The binder covers a mostly helical surface of the co-chaperone DjlA N-terminal domain-containing protein from Flavobacteriia. Nonpolar side chains from the target's helices share this surface with several acidic groups, and neighboring loops complete it. All structures and binding outcomes here come from computation, and none has been measured.

The target sequence is: MKNNDWTREEFLAYVLLYAAHCDYFEDSAELNFILSKVDDKTFHRIHTEVVVDAEDQKLDKIQQYVSENNLSQSEKEAIIRDIKNVFFADGTVDIFEKNLFAVLKKIIG

The starting design, a minibinder of 92 residues, is: QRRRRRRRTLERIARLAKKLLALLAYLIKKQAKKSGQSASIDVIEEEEDGKRYFYYIIYISNFDSISSSLADLLALFKESFYLVQRELRRLQ

Co-folded model of the target and the binder:
Amino acid sequence: MKNNDWTREEFLAYVLLYAAHCDYFEDSAELNFILSKVDDKTFHRIHTEVVVDAEDQKLDKIQQYVSENNLSQSEKEAIIRDIKNVFFADGTVDIFEKNLFAVLKKIIG
Amino acid sequence: QRRRRRRRTLERIARLAKKLLALLAYLIKKQAKKSGQSASIDVIEEEEDGKRYFYYIIYISNFDSISSSLADLLALFKESFYLVQRELRRLQ
């Protein structure tokens, strides 16, 4: 596959929607947080992409972007902080969400 | 009403579990590739009598010589899989 052509904002939207999509009922707190980070047009276009991509394809696309786009340490930390906010947006902490967050930190970091 | 909430909770947990196990399987595959090995973990979801369960099939080339990093990821996968099965049993 060719390199994906995501902007930084598109990549952020993809990762955050990947994290949020695991929660079948998107609640308003998660949606509000993501829309505070990315604009409406990016959100809707990338949401469609996340929904249609196969699970293995999603992980490959995220890893490919990280490998090709030389994110600084501060950029990685900001993305990881945003992922944390999505998982814990409703104030509840689930053991699966903690473990999934830890694994995503390994992929990004 | 309570049964609807439990079904939503079960579907949410199953979805989170699938993502967690897929991410771990992905990391194991990538870590093995860095070591010149091949690895695959297939996580399979089945339903029987309205109850959901998972199982996995694992393959790693040259298993006797795996790195400590790969071994740690395998242990984390197996621990996470156990947590998934335990939570599913509790909810079903």
């Amino acid at each position: 596959m060719k390199n994906n052509d995501w902007t930084r904002e598109e990549f952020l939207a993809y990762v955050l929607l990947y994290a949020a999509h695991c929660d079948y009922f998107e609640d308003s707190a998660e949606l509000n947080f993501i829309l505070s980070k990315v604009d409406d047009k990016t959100f809707h276009r990338i949401h469609t992409e996340v929904v249609v991509d196969a699970e293995d394809q999603k992980l490959d696309k995220i890893q490919q972007y990280v490998s090709e786009n030389n994110l600084s340490q501060s950029e990685k930390e900001a993305i990881i902080r945003d992922i944390k906010n999505v998982f814990f947006a409703d104030g509840t902490v689930d053991i699966f969400e903690k473990n999934l967050f830890a694994v995503l930190k390994k992929i990004i970091g | 009403q309570r049964r609807r909430r439990r079904r939503r909770t079960l579907e949410r947990i199953a979805r989170l579990a699938k993502k967690l196990l897929a991410l771990l399987a992905y990391l194991i595959k990538k870590q093995a590739k860095k070591s010149g090995q091949s690895a695959s973990i297939d996580v399979i979801e089945e339903e029987e009598d309205g109850k959901r369960y998972f199982y996995y099939i694992i393959y790693i080339s040259n298993f006797d010589s795996i790195s400590s990093s790969l071994a740690d990821l395998l242990a984390l996968f197996k621990e996470s899989f156990y947590l998934v099965q335990r939570e599913l049993r509790r909810l079903q």

The starting design cannot be placed on the target with confidence. Each candidate adds mutations to the baseline, the best design so far, and is compared with it. Mutations are always in the binder.

Candidate 1 makes A17H and K19E in the binder's first helix, and predicted affinity falls. A small side chain becomes a polar ring and a positive charge becomes negative. Neither design has a reliable placement, so contacts cannot explain the loss.

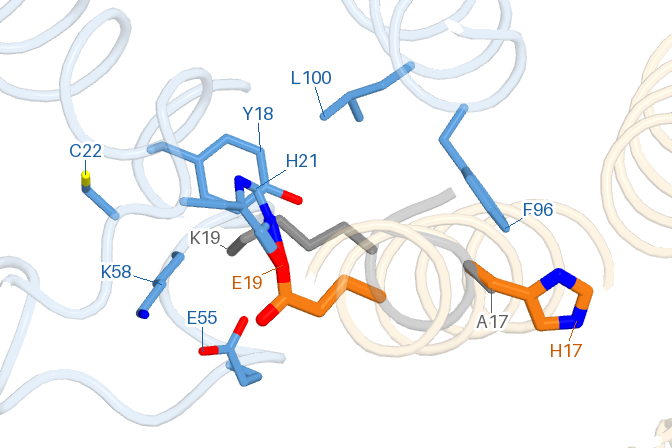
A17H and K19E are shown near target C22, E55 and F96, with old side chains in gray, new ones in orange and target residues in blue. The close-ups each come from a single predicted structure, whose polar contacts are dashed; the text follows the consensus of the predictions, so the two can differ.

Candidate 2 carries L20F and Y26V on the same helix, and its predicted binding is weaker. Position 20 gains an aromatic ring, while position 26 trades one for a short, branched side chain less suited to a helix. The binding mode stays uncertain, leaving the cause open.

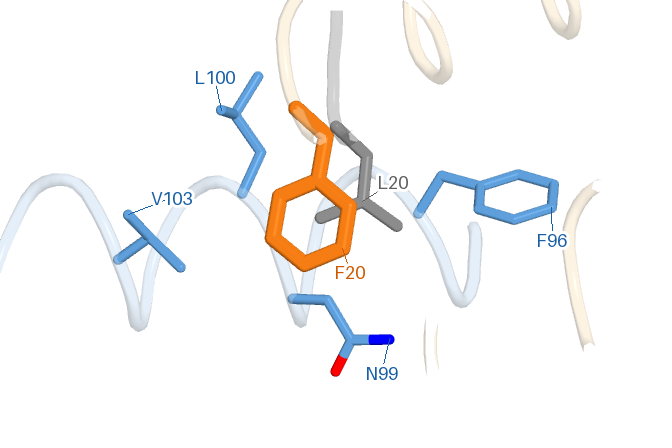
L20F is shown with target F96, N99, L100 and V103.

With R15N and L23E, candidate 3 lowers predicted affinity. The first helix loses a positive charge and gains an acid in place of a nonpolar side chain. There are no dependable contacts to interpret, and the starting design remains the baseline.

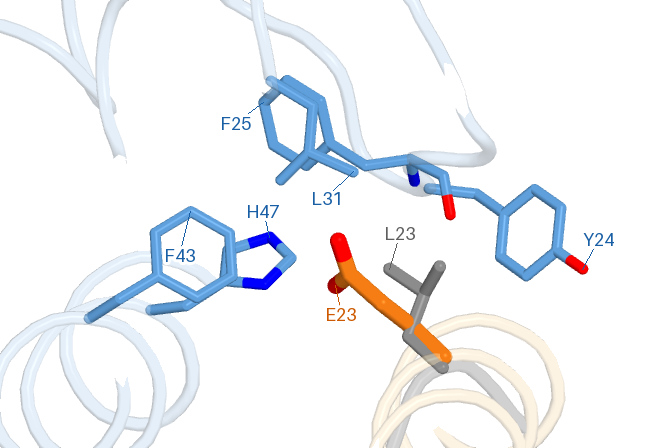
L23E appears with target Y24, F25, L31, F43 and H47, with the old binder superimposed on the new pose.

Candidate 4 combines A22Q and L23M, and predicted affinity rises sharply. The first helix now has a defined place on the target. Binder M23 lies against target Y18, L59, V103 and L104, while binder Q22 only grazes target E55. Methionine is longer and more flexible than leucine and may adapt better to this nonpolar patch. The contacts point to M23 as the likelier contributor, but the mutations are not tested separately. Both enter the baseline.

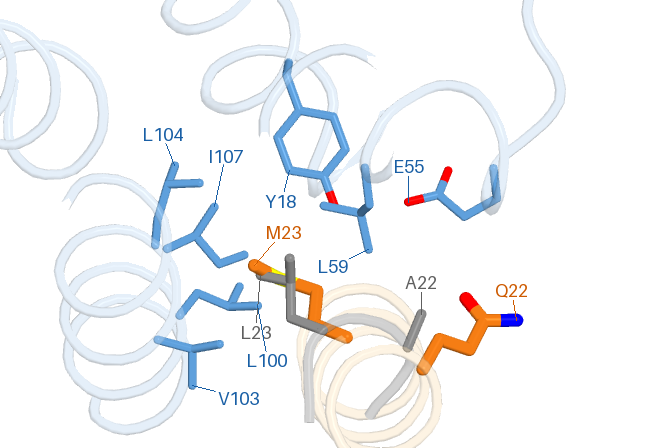
L23M and A22Q are shown with target Y18, E55, L59, V103 and L104.

Candidate 5 introduces I13R, L27R and K29G along the first helix. Predicted binding is much weaker, and the placement becomes uncertain again. In the baseline, binder I13 rests against target F96 and binder L27 against target I107, while binder K29 has no consistent partner. Arginine probably suits these nonpolar contacts poorly, and glycine may also loosen the helix.

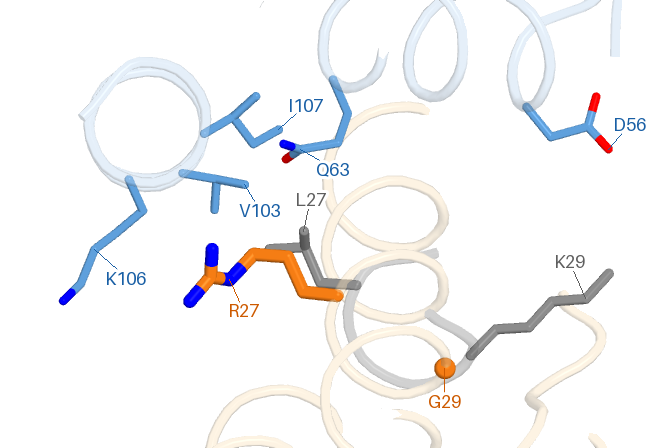
L27R and K29G are shown with target Q63, V103, K106 and I107.

In candidate 6, R12E, R15Y and K19E bring a steep fall in predicted affinity. Baseline R12 forms salt bridges with target D23, D94 and E97, binder R15 lies against target Y24 and F25, and binder K19 pairs with target E55. The candidate has no reliable placement. Putting glutamates where the binder faces acids plausibly turns attraction into repulsion, though the effect of the tyrosine cannot be separated out.

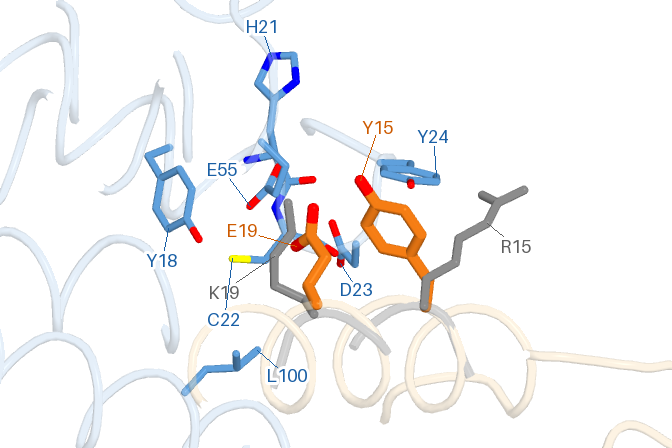
K19E and R15Y appear with target C22, D23, Y24 and E55, with the candidate superimposed on the earlier design's pose.

Candidate 7 pairs K29R in the first helix with L73W in the second, and predicted binding is weaker. Position 29 still has no lasting contact. Binder L73 only brushes target K106, whereas W73 meets target V103, K106 and I107. The binder shifts, and its R12 loses the salt bridges to target D94 and E97. New hydrogen bonds join binder R12 to the target D23 backbone and binder K19 to target Y24, but apparently do not compensate. A bulky side chain can gain local contact while disturbing the fit elsewhere.

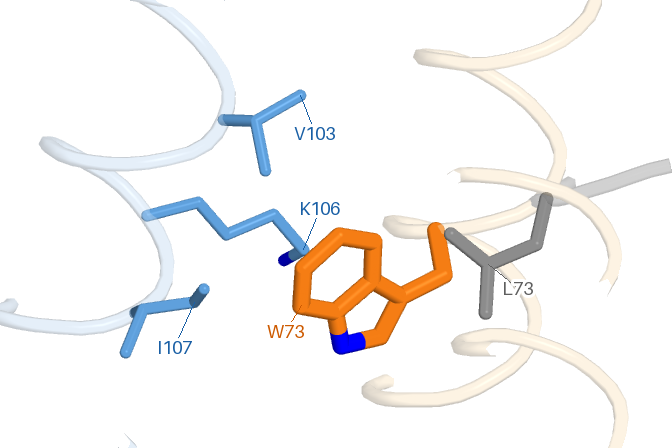
L73W is shown with target V103, K106 and I107.

Candidate 8 makes K19E and L20Q, and predicted affinity falls sharply. The binder no longer settles into a clear position. Besides its salt bridge to target E55, baseline K19 touches target C22 and L100, and binder L20 sits against target N99 and L100. The mutations probably set one acid against another while making the adjacent hydrophobic contact polar.

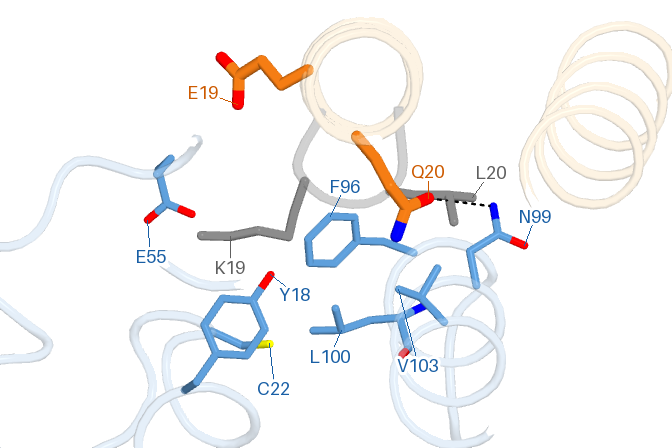
L20Q and K19E are shown with target C22, E55, N99 and L100.

Candidate 9 carries R15H and Y26W in the first helix, and predicted binding is stronger. Binder H15 keeps the contact with target Y24, gives up target F25, and hydrogen bonds to the target backbone at H21 and C22. Binder W26 retains a hydrogen bond to target D60 but loses those that tyrosine makes to target Q63 and the L59 backbone. Its larger ring still covers target L59 and Q63 and now reaches D56 and I107 too. Binder M23 also gains target L100, while binder L16 leaves target C22 and D23. The broader ring, the histidine's hydrogen bonds or both could account for the gain, and the pair is carried forward.

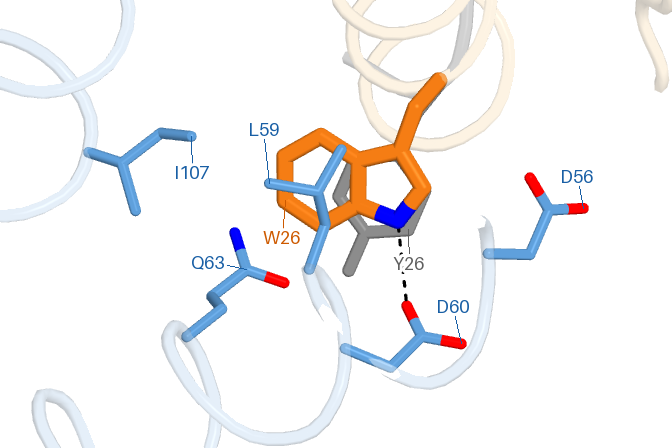
Y26W is shown with target D56, L59, D60, Q63 and I107.

With R12G and A17P in candidate 10, predicted affinity falls. Glycine cannot replace the salt bridges from binder R12 to target D23, D94 and E97, and only skims target D23 and Y24. Proline keeps alanine's contact with target F96, but binder I13 loses that ring and binder H15 loses its hydrogen bonds to the target backbone. Both new residues tend to destabilize helices, which may add to the cost of the missing charge.

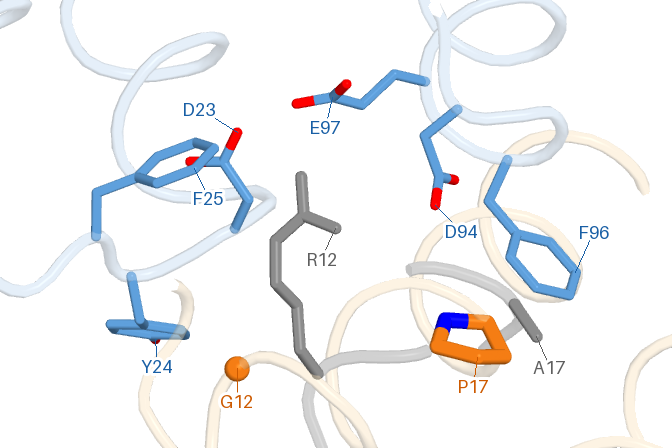
R12G and A17P are shown with target D23, Y24, D94, F96 and E97.

Candidate 11 makes K19L in the first helix and E87S in the second, leaving predicted affinity about the same. Binder L19 still touches target C22 and E55, without the salt bridge or the contact with target L100. Binder S87, like the glutamate, lies against target F96. The lysine sits close to target K58, so removing that repulsion may offset losing the salt bridge. Position 19 appears not to need a positive charge. The baseline keeps K19 and E87.

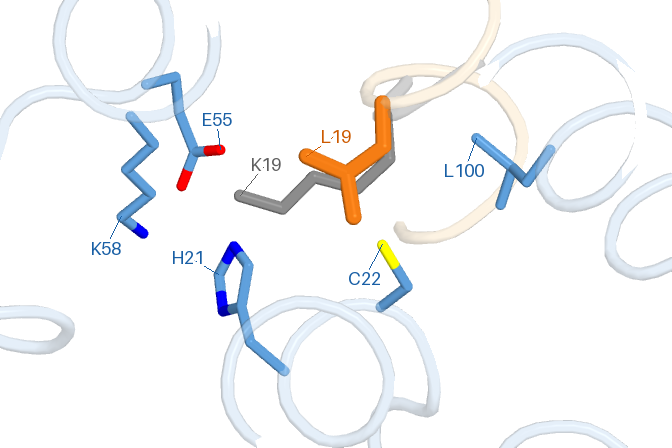
K19L is shown with target C22, E55, K58 and L100.

Candidate 12 combines R12Y, H15V and W26V, and predicted binding is far weaker. Binder Y12 offers a hydrogen bond to target E97 in place of arginine's salt bridges. Binder V15 still meets target Y24, but its side chain cannot hydrogen bond. Binder V26 keeps target D56 and L59 while losing D60, Q63 and I107. The binder shifts, bringing its L24 against target V103 and its L27 against target I107, which seems a poor return for losses along the helix.

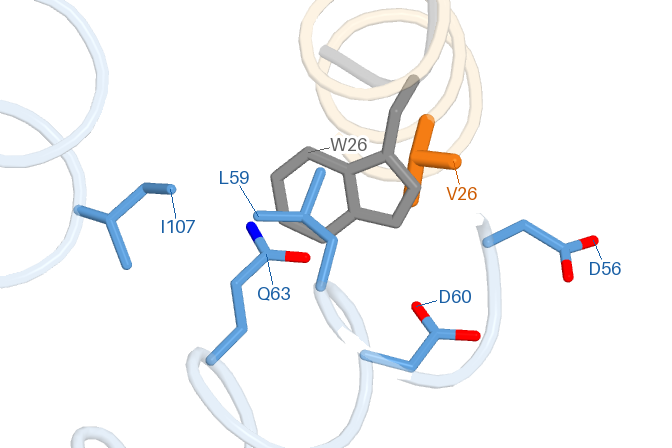
W26V is shown with target D56, L59, D60, Q63 and I107.

For candidate 13, with R12K, M23Y and W26I, predicted affinity drops steeply. No trustworthy placement remains, so only the old contacts offer clues. Tyrosine may be too rigid and polar for the patch around target L59, V103 and L104. Isoleucine lacks both tryptophan's reach and its hydrogen bond donor for target D60. Lysine preserves the charge at position 12, but may span neighboring acids less well than arginine.

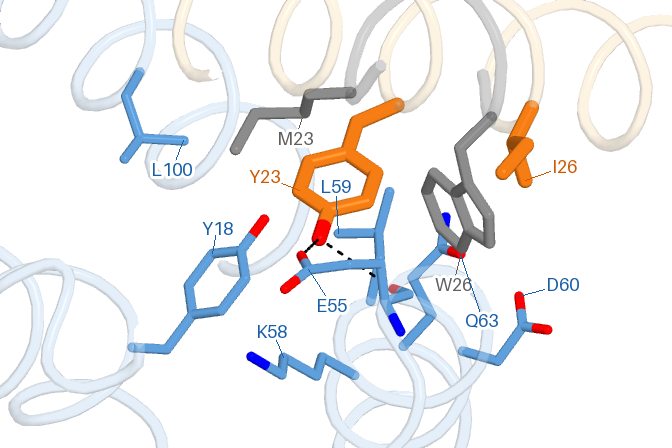
M23Y and W26I are shown with target Y18, L59, D60, Q63 and L100.

Candidate 14 brings L16Q in the first helix, Q37L in a loop and S69T in the second helix, and predicted affinity rises. Binder L16 rests against target F96 and E97, whereas Q16 hydrogen bonds to target D23 and D94 and touches target L100. Binder I13 gains target D94, and binder E87 gains target I95. In exchange, binder R12 loses its salt bridges to target D23 and E97, and binder H15 its bond to the target C22 backbone. An amide that donates hydrogen bonds suits these aspartates and is the likeliest explanation. Positions 37 and 69 have no stable target contact before or after, though indirect effects remain possible. All three mutations join the baseline.

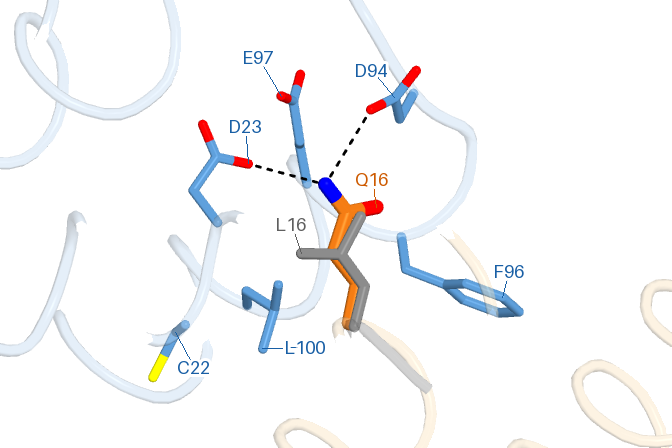
L16Q is shown with target D23, D94, F96, E97 and L100.

Candidate 15 makes R12E and L24M in the first helix, and predicted binding is much weaker. Binder E12 lies against target Y24 and F25, without arginine's salt bridge to target D94. Binder I13 loses its contact with that aspartate, and binder Q16 loses both its hydrogen bond to it and its contact with target L100. Position 24 gives up only a glancing touch of target V103, so the charge reversal is the more probable cause.

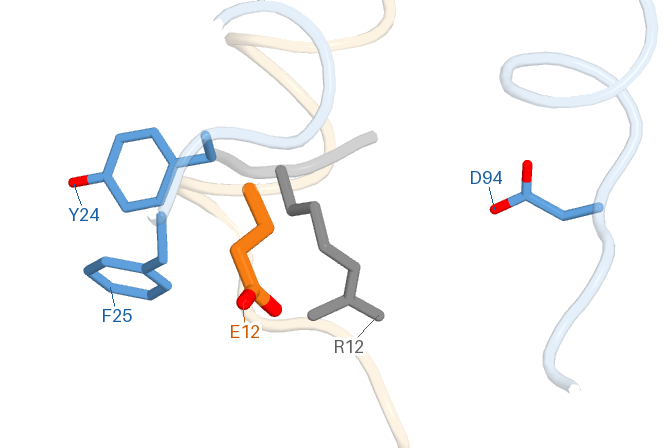
R12E is shown with target Y24, F25 and D94.

In candidate 16, R12H and I13V lower predicted affinity. Binder H12 meets target Y24 and F25, and binder V13 keeps target F96, but both lose target D94. Hydrogen bonds from binder Q16 to target D94 and from binder E11 to target Y24 also disappear. Binder R8 picks up a salt bridge to target D94, apparently without restoring what the mostly neutral histidine and shorter valine give up.

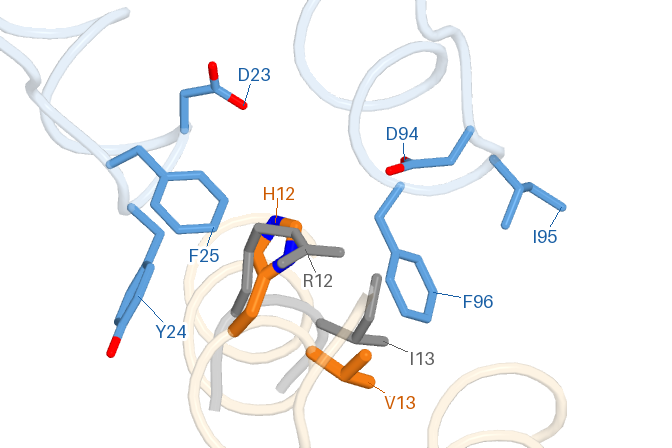
R12H and I13V are shown with target Y24, F25, D94 and F96.

The best design overall is candidate 14, which differs from the start by R15H, L16Q, A22Q, L23M, Y26W, Q37L and S69T. Its predicted binding is far stronger than the starting design's, and its interface is modelled with confidence.

Its sequence is: QRRRRRRRTLERIAHQAKKLLQMLAWLIKKQAKKSGLSASIDVIEEEEDGKRYFYYIIYISNFDSISSTLADLLALFKESFYLVQRELRRLQ

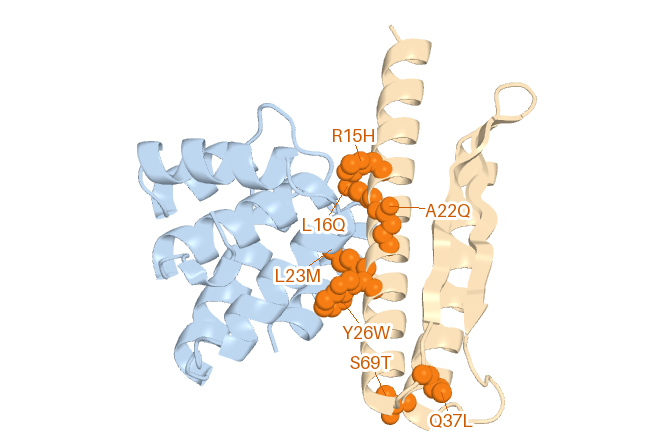
The final complex is shown with the target in pale blue, the binder in pale orange and the side chains that differ from the start as orange spheres.

The predictions favor a binder whose first helix offers polar groups to the target's acidic loop region and nonpolar side chains to its helices. Because the mutations come in groups, each positional preference is an inference. At the polar end, the favored residues are arginine at binder position 12 for target D94, glutamine at 16 for target D23 and D94, and histidine at 15 for the target H21 backbone. Further along, they are leucine at 20 for target L100, flexible methionine at 23 for target L59, V103 and L104, and tryptophan at 26 to cover target L59, Q63 and I107 while bonding to D60. Binder I13, A17, V84 and E87 surround target F96, binder L27 meets target V103 and K106, and binder K30 pairs with target D60.

Position 19 appears to accept lysine or leucine. The predictions argue against acids at binder positions 12, 19 and 23, charged or polar replacements at 13, 20 and 27, tyrosine at 23 and short branched side chains at 26. They also disfavor glycine or proline within the binding helix, and added bulk at 73 that may move the binder off its established contacts.